The target is an MmcQ/YjbR family DNA-binding protein from Alphaproteobacteria.

Target sequence: MTPARLRKHCLSLPGADCVVQWGDDQIYKIAGKMFAATDSACTRVSFKCSDEAFHVLVESGVGEPAPYLARAKWVQVSPAAMPPEELQMRLTQAYAIVRSKLTKKLQSALPPFDGGSLL

Starting nanobody, numbered sequentially along the chain: EVQLVESGGGVVQPGGSLRLSCAASGFTISNSLMSWVRQAPGKGPEWVSSIMGGVDMILYADSVKGRFTISRDNSKNTLYLQMNSLRPEDTALYYCAKEKSILRPSYDYSSQGTLVTVSS

A model of the two together, with the target as the first chain:
């Protein structure tokens, strides 16, 4: 997975945005809520998981509990820890989880997203 | 020049409360990733809590959740840690820190910390 490919994928998600925070952190957000974070060189990727995905990725050793965010079920991986297509699906699932927890008013104001079944 | 000055530590009995303060200068805490970290005698640093300026998120270590509350006063550029239901294992030197990244913890602090001792 390259920095450009990851960025393109995350920003292709409806209403997704990226801001640089706290120095070099690339923070991917939907309606002001984070769903993924990377450094600019994409040497580490942290993303929101379901409870099941968190346990599978941590137990297999593919990822580790993310710094600060383990209780919130975030996982951190190397960009080489899985095929790029799988990481893209994990990032789409992260987006879907965070979007689903927005208020219904906020969700209705966003562009449509058909990935609710990925939850 | 970034400066952080902790205060409010002391000696309390188990079950007691303390409020720690961290006065910041040289930067604005409202836009910063701010953390409390503690170090017990003979142990390595332990992350306690963070408040994430810019993304409106607050996080706690499992060992303190429900007992400690992180907050900030942007008008005073000051970070707080309200510590309730204190236990002997909370005894430590407490530091505040401005973190450089959510992706990696930093334990590089230029402050003296404030000592909390929980004992009968």
């Amino acid at each position: 997975m390259t920095p450009a490919r990851l960025r393109k994928h995350c920003l292709s998600l409806p209403g997704a945005d990226c801001v640089v925070q706290w120095g070099d952190d690339q923070i991917y957000k939907i309606a002001g809520k984070m769903f993924a974070a990377t450094d600019s060189a994409c040497t580490r990727v942290s993303f929101k998981c379901s409870d099941e995905a968190f346990h599978v990725l941590v137990e297999s050793g593919v990822g580790e509990p993310a710094p600060y965010l383990a209780r919130a079920k975030w996982v951190q991986v190397s960009p080489a820890a899985m095929p790029p297509e799988e990481l893209q699906m994990r990032l789409t699932q992260a987006y879907a989880i965070v979007r689903s927890k927005l208020t219904k008013k906020l969700q209705s104001a966003l562009p449509p997203f058909d990935g609710g079944s990925l939850l | 020049e970034v400066q952080l000055v902790e205060s409010g530590g002391g000696v309390v009995q188990p079950g007691g409360s303390l409020r720690l303060s961290c006065a910041a200068s040289g930067f604005t805490i409202s836009n910063s990733l701010m953390s409390w970290v503690r170090q017990a005698p003979g142990k390595g640093p332990e992350w306690v809590s963070s408040i994430m300026g810019g993304v409106d998120m607050i996080l706690y270590a499992d060992s303190v959740k429900g007992r400690f509350t992180i907050s900030r006063d942007n008008s005073k550029n000051t970070l707080y840690l309200q510590m309730n239901s204190l236990r002997p294992e909370d005894t430590a030197l407490y530091y505040c820190a401005k973190e450089k990244s959510i992706l990696r913890p930093s334990y590089d602090y230029s402050s003296q910390g404030t000592l909390v001792t929980v004992s009968s």

All structures and effects on binding are computed estimates, presumably reasonable but not measured.

## Variant 1: L33W and G54L

When L33W and G54L are modeled together, the complex is destabilized relative to the starting design, which remains the baseline. Binder Trp33 keeps leucine's contact with target Trp22 and adds Tyr68, while Leu54 rests against target Gln21, which glycine only grazes. However, binder Gly53 loses its backbone hydrogen bond to Trp22. Either larger side chain could be displacing that loop.

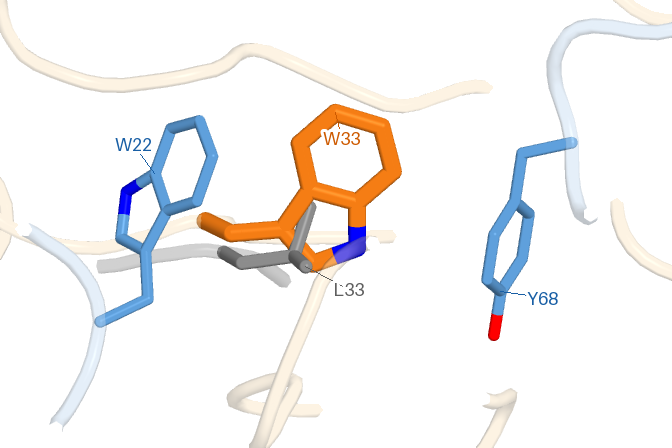
L33W beside target Trp22 and Tyr68, with the old side chain gray, the new one orange and target residues blue. Each close-up shows one of several predicted models, with close polar atoms joined by dashes; only those that persist from model to model count as bonds in the text.

## Variant 2: R104W

With R104W, predicted binding stays about level. Binder Arg104 lies against target Arg44, pairing two positive charges. Tryptophan removes that pairing and touches both Arg44 and target Asp39, so the repulsion apparently costs little. The swap is not kept.

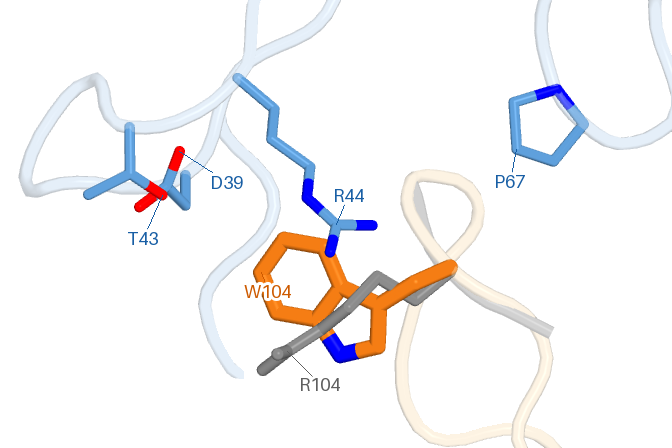
R104W with target Asp39, Thr43, Arg44 and Pro67.

## Variant 3: L33F

In the model, L33F seems to help binding. Binder Leu33 contacts only target Trp22, whereas phenylalanine also reaches Tyr68. Its ring plausibly bridges the two aromatic side chains while sparing the hydrogen bond from binder Gly53. Phe33 joins the baseline.

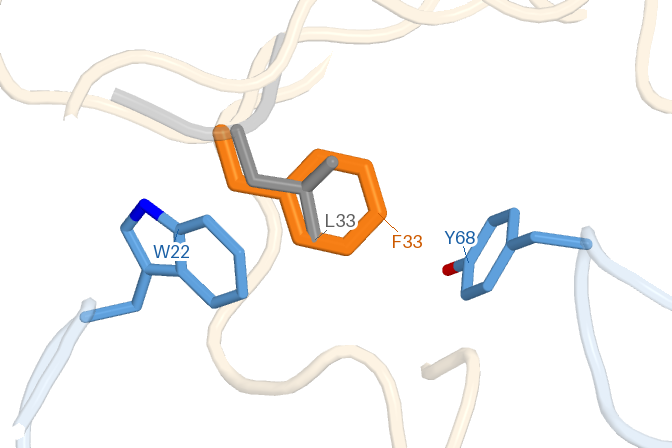
L33F with target Trp22 and Tyr68.

## Variant 4: L103P

L103P leaves the nanobody a much weaker predicted binder and is dropped. Binder Leu103 sits against target Ala37, Thr38 and Asp39, with a backbone hydrogen bond to Gln76. The proline variant cannot be placed reliably, so its contacts are unknown. Proline restricts the backbone and lacks an amide hydrogen, and either property could upset this arrangement.

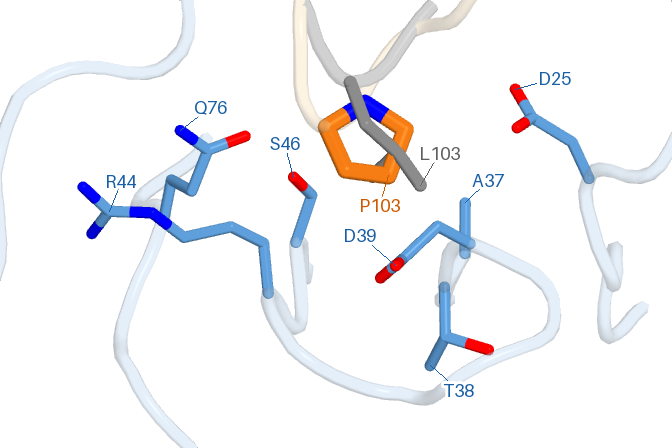
L103P with target residues including Ala37, Thr38, Asp39 and Gln76.

## Variant 5: R104T

R104T makes predicted binding essentially no different. Threonine removes the binder's positive charge near target Arg44 but only brushes that residue. Relieving the repulsion again brings no evident benefit, and the baseline keeps Arg104.

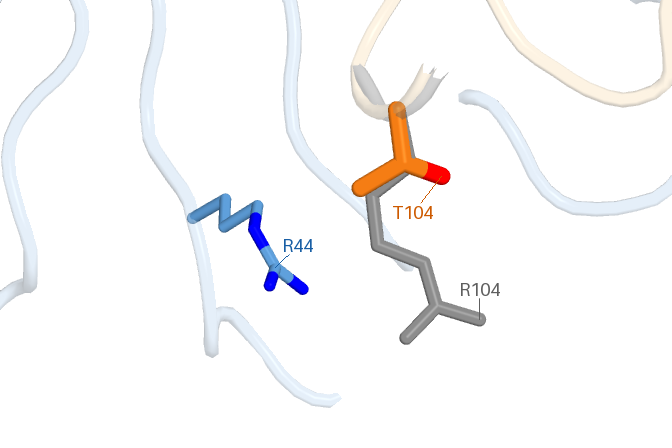
R104T beside target Arg44.

## Variant 6: R104N

When R104N is modeled, the complex is largely unaffected. Binder Asn104 replaces the like-charge pairing with a hydrogen bond to target Arg44. That bond may merely substitute for bonds to water. The baseline is unchanged.

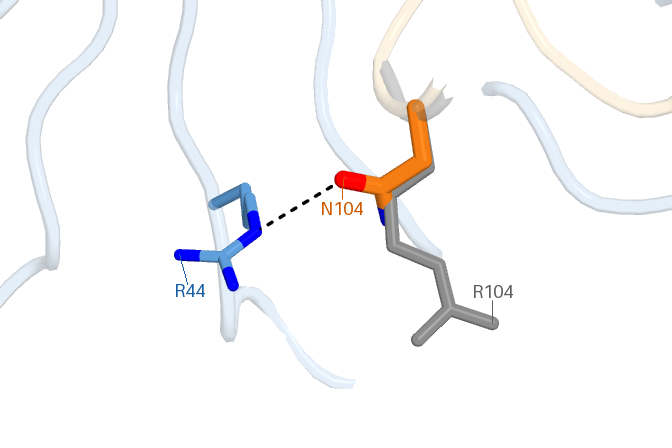
R104N beside target Arg44.

## Variant 7: G53Y and L103K

With G53Y and L103K, predicted binding falls sharply, and neither swap is kept. In the baseline, binder Gly53 and Leu103 make backbone hydrogen bonds to target Trp22 and Gln76, respectively. The variant has no dependable bound structure. Tyrosine might crowd the turn at 53, or lysine might bring charge where leucine fits closely, but the effects cannot be separated.

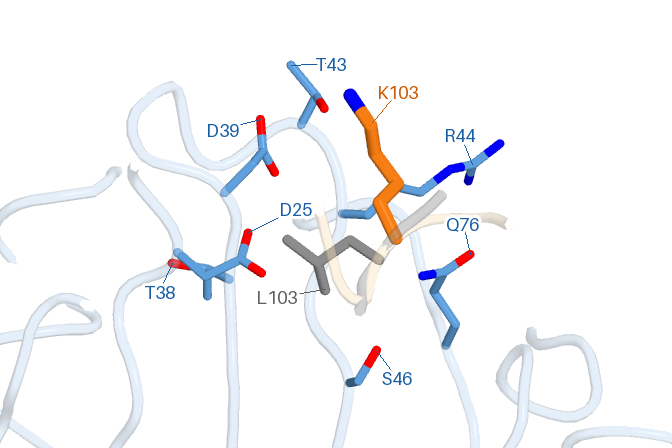
L103K with target residues including Asp25, Asp39, Arg44 and Gln76.

## Variant 8: S101G

S101G seems binding-neutral in the prediction and is not adopted. Binder Ser101 hydrogen-bonds to target Asp25, whereas glycine only skims Trp22, Asp25 and Tyr68. Binder Leu103 gains contact with Asp25, which may offset the lost bond.

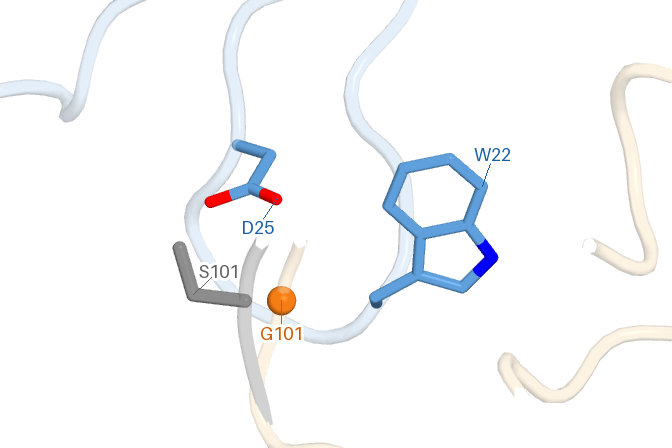
S101G with target Trp22 and Asp25.

## Variant 9: M52L and I102L

M52L and I102L leave the nanobody a stronger predicted binder. Binder Leu52 retains methionine's contact with target Trp22 and adds Met34. Binder Leu102 keeps isoleucine's contacts with target Trp22 and Leu69 and its backbone hydrogen bond to Asp25, while also reaching Met34 and Tyr68. Both swaps preserve nonpolar character, suggesting a better shape match to this hydrophobic patch. Neither can be credited alone, and both enter the baseline.

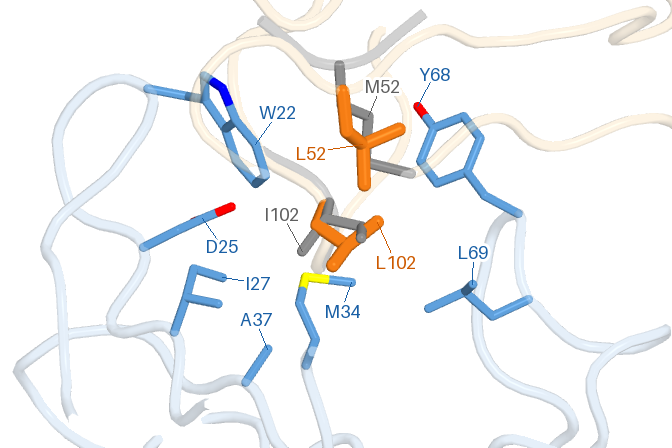
I102L and M52L with target residues including Trp22, Met34, Tyr68 and Leu69.

## Variant 10: D56N

D56N makes no appreciable difference to computed binding. Binder Asp56 forms a salt bridge with target Lys33, while asparagine finds no lasting partner. The bridge therefore appears to contribute little, as is common for charge pairs exposed to water. Asp56 stays.

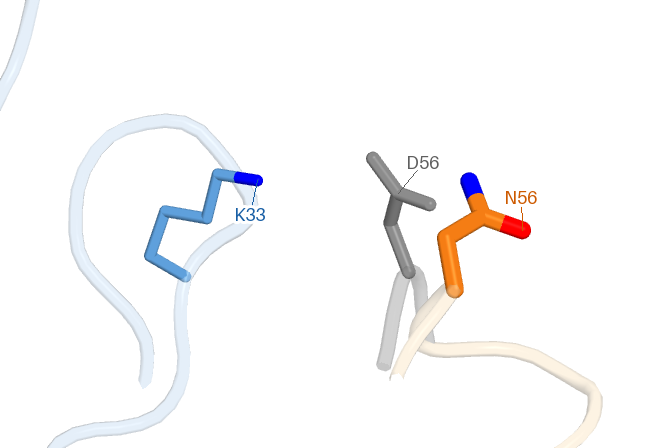
D56N beside target Lys33.

## Variant 11: F33Y and D56L

When F33Y and D56L are modeled, the complex is strongly destabilized, and both swaps are discarded. Binder Tyr33 still contacts target Trp22 and Tyr68, but binder Leu102 loses Tyr68, and Leu56 gives up the bridge to target Lys33. Because D56N tolerates losing that bridge, the added hydroxyl at 33 may be disturbing the packing. A penalty from leucine at 56 remains possible.

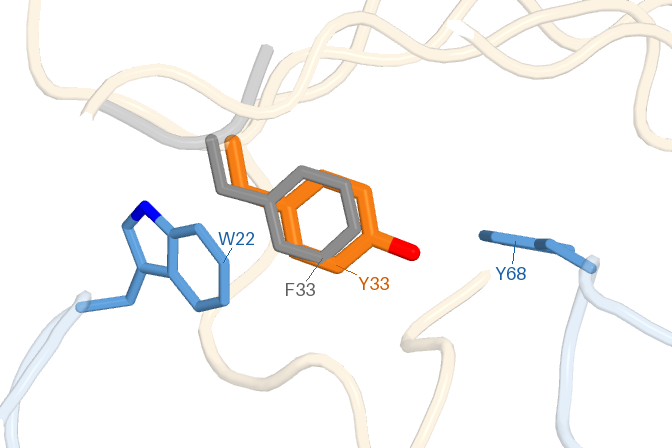
F33Y with target Trp22 and Tyr68.

## Variant 12: L103T and R104W

With L103T and R104W, predicted binding goes down, so the baseline stands. Binder Thr103 keeps target Ala37, Thr38 and the backbone bond to Gln76, and adds a hydrogen bond to Asp25, but loses Asp39. Binder Trp104 lies against target Asp39 and Arg44, while binder Val55 loses target Met34. R104W alone is neutral on an earlier baseline, so the smaller, polar threonine is the likelier cause.

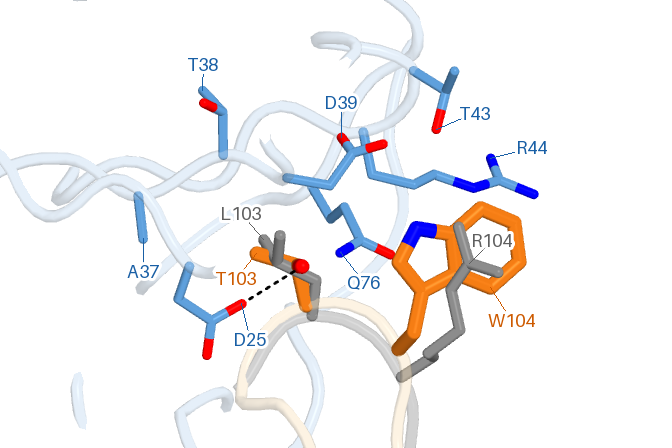
L103T and R104W with target residues including Asp25, Asp39, Arg44 and Gln76.

## Variant 13: S35G and E99D

S35G and E99D together seem to hurt modeled binding and are not retained. Binder Glu99 both hydrogen-bonds to target Tyr68 and lies against it, whereas the shorter aspartate keeps only the bond. Binder Gly35 loses serine's faint touch on Tyr68, and binder Leu102 separates from target Trp22. Shortening either side chain may loosen the fit around these rings.

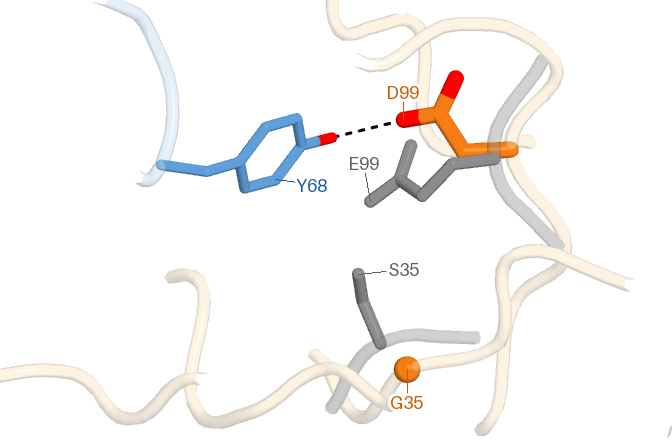
E99D and S35G around target Tyr68.

## Variant 14: G54N and M57D

G54N and M57D leave the nanobody a weaker predicted binder, and both are dropped. Binder Met57 contacts target Met34 and Leu69, a nonpolar surface poorly suited to aspartate. Neither new residue holds a stable contact. Binder Val55 also loses target Trp22 and Met34, and Gly53 loses its bond to Trp22. That bond disappears in both variants replacing Gly54, suggesting that glycine supports the loop's shape, although neither isolates the swap.

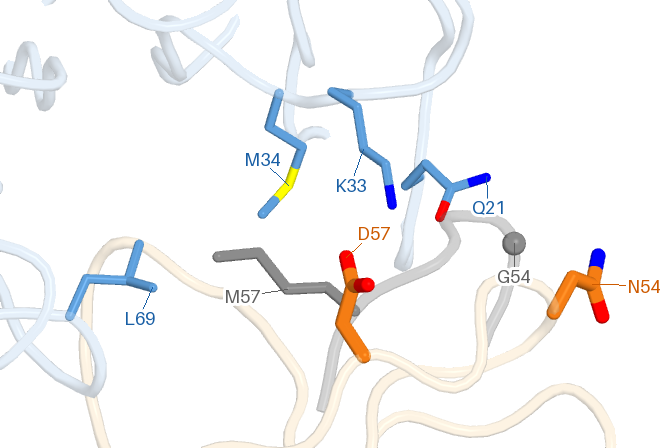
M57D and G54N with target Gln21, Lys33, Met34 and Leu69.

## Variant 15: N31L and L103D

N31L and L103D make predicted binding far weaker, leaving the baseline in place. Binder position 31 only grazes target Gln21 and Trp22 with either side chain. Binder Asp103 loses leucine's packing and the backbone bond to target Gln76, and puts a negative charge near Asp39. Its neighbors also let go: Ser101 of target Asp25, Leu102 of Tyr68, and Arg104 of its packing against Arg44. Repulsion at 103 plausibly unsettles the loop, though a role for N31L cannot be excluded.

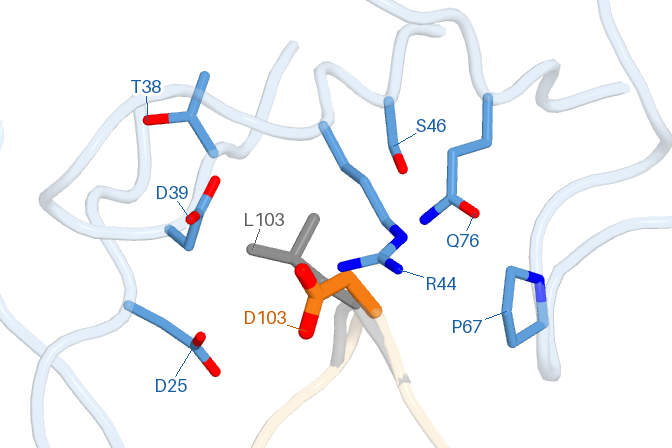
L103D with target residues including Asp25, Asp39, Arg44 and Gln76.

## Variant 16: L59V

When L59V is modeled, the complex is stabilized, and the swap is kept. Binder Leu59 rests against target Tyr68 and Leu69, which the smaller valine hardly reaches. The positive charge of binder Lys65 also no longer lies close to that of target Arg71. This may help, but the contacts do not clearly explain the gain.

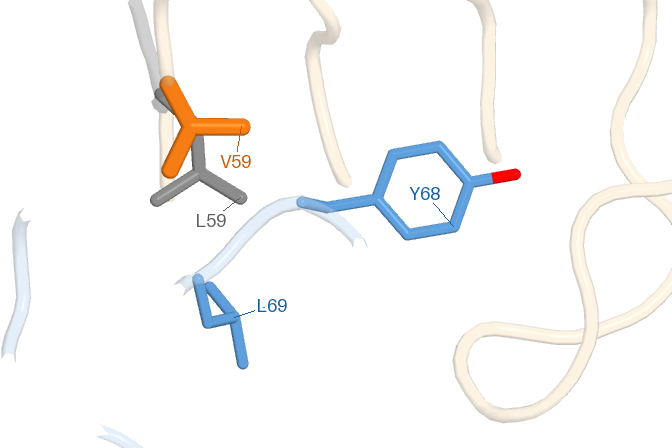
L59V with target Tyr68 and Leu69.

## The final design and what the predictions favor

The best design carries L33F, M52L, L59V and I102L. It is predicted to bind far better than the starting nanobody, with a confidently modeled interface.

Final sequence: EVQLVESGGGVVQPGGSLRLSCAASGFTISNSFMSWVRQAPGKGPEWVSSILGGVDMIVYADSVKGRFTISRDNSKNTLYLQMNSLRPEDTALYYCAKEKSLLRPSYDYSSQGTLVTVSS

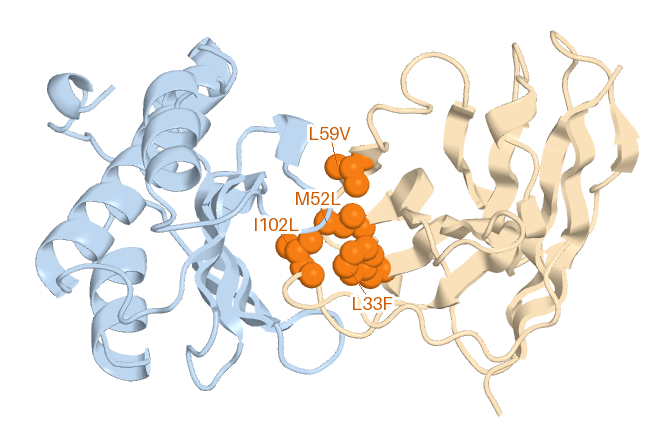
The final complex, with the target pale blue, the binder pale orange and side chains that differ from the start as orange spheres.

The predictions favor well-fitted nonpolar side chains over target Trp22, Met34, Tyr68 and Leu69. On the binder, that means phenylalanine at 33 and the leucine pair at 52 and 102, supported by Trp47, Val55, Met57 and Pro105. More contact is not always better, since valine is preferred to leucine at 59.

They also favor keeping binder Leu103 against target Ala37 through Asp39, the long Glu99 side chain at target Tyr68, and glycines at 53 and 54. The backbone hydrogen bonds from binder positions 53, 102 and 103 to target Trp22, Asp25 and Gln76 appear worth preserving. By contrast, position 104 tolerates varied side chains, and the polar side-chain contacts at 56 and 101 seem individually dispensable.

The clearest thing to avoid is proline at 103. Charged or small polar residues there also look unfavorable, as do tyrosine or tryptophan at 33 and aspartate at 57 or 99, although that evidence comes from paired swaps.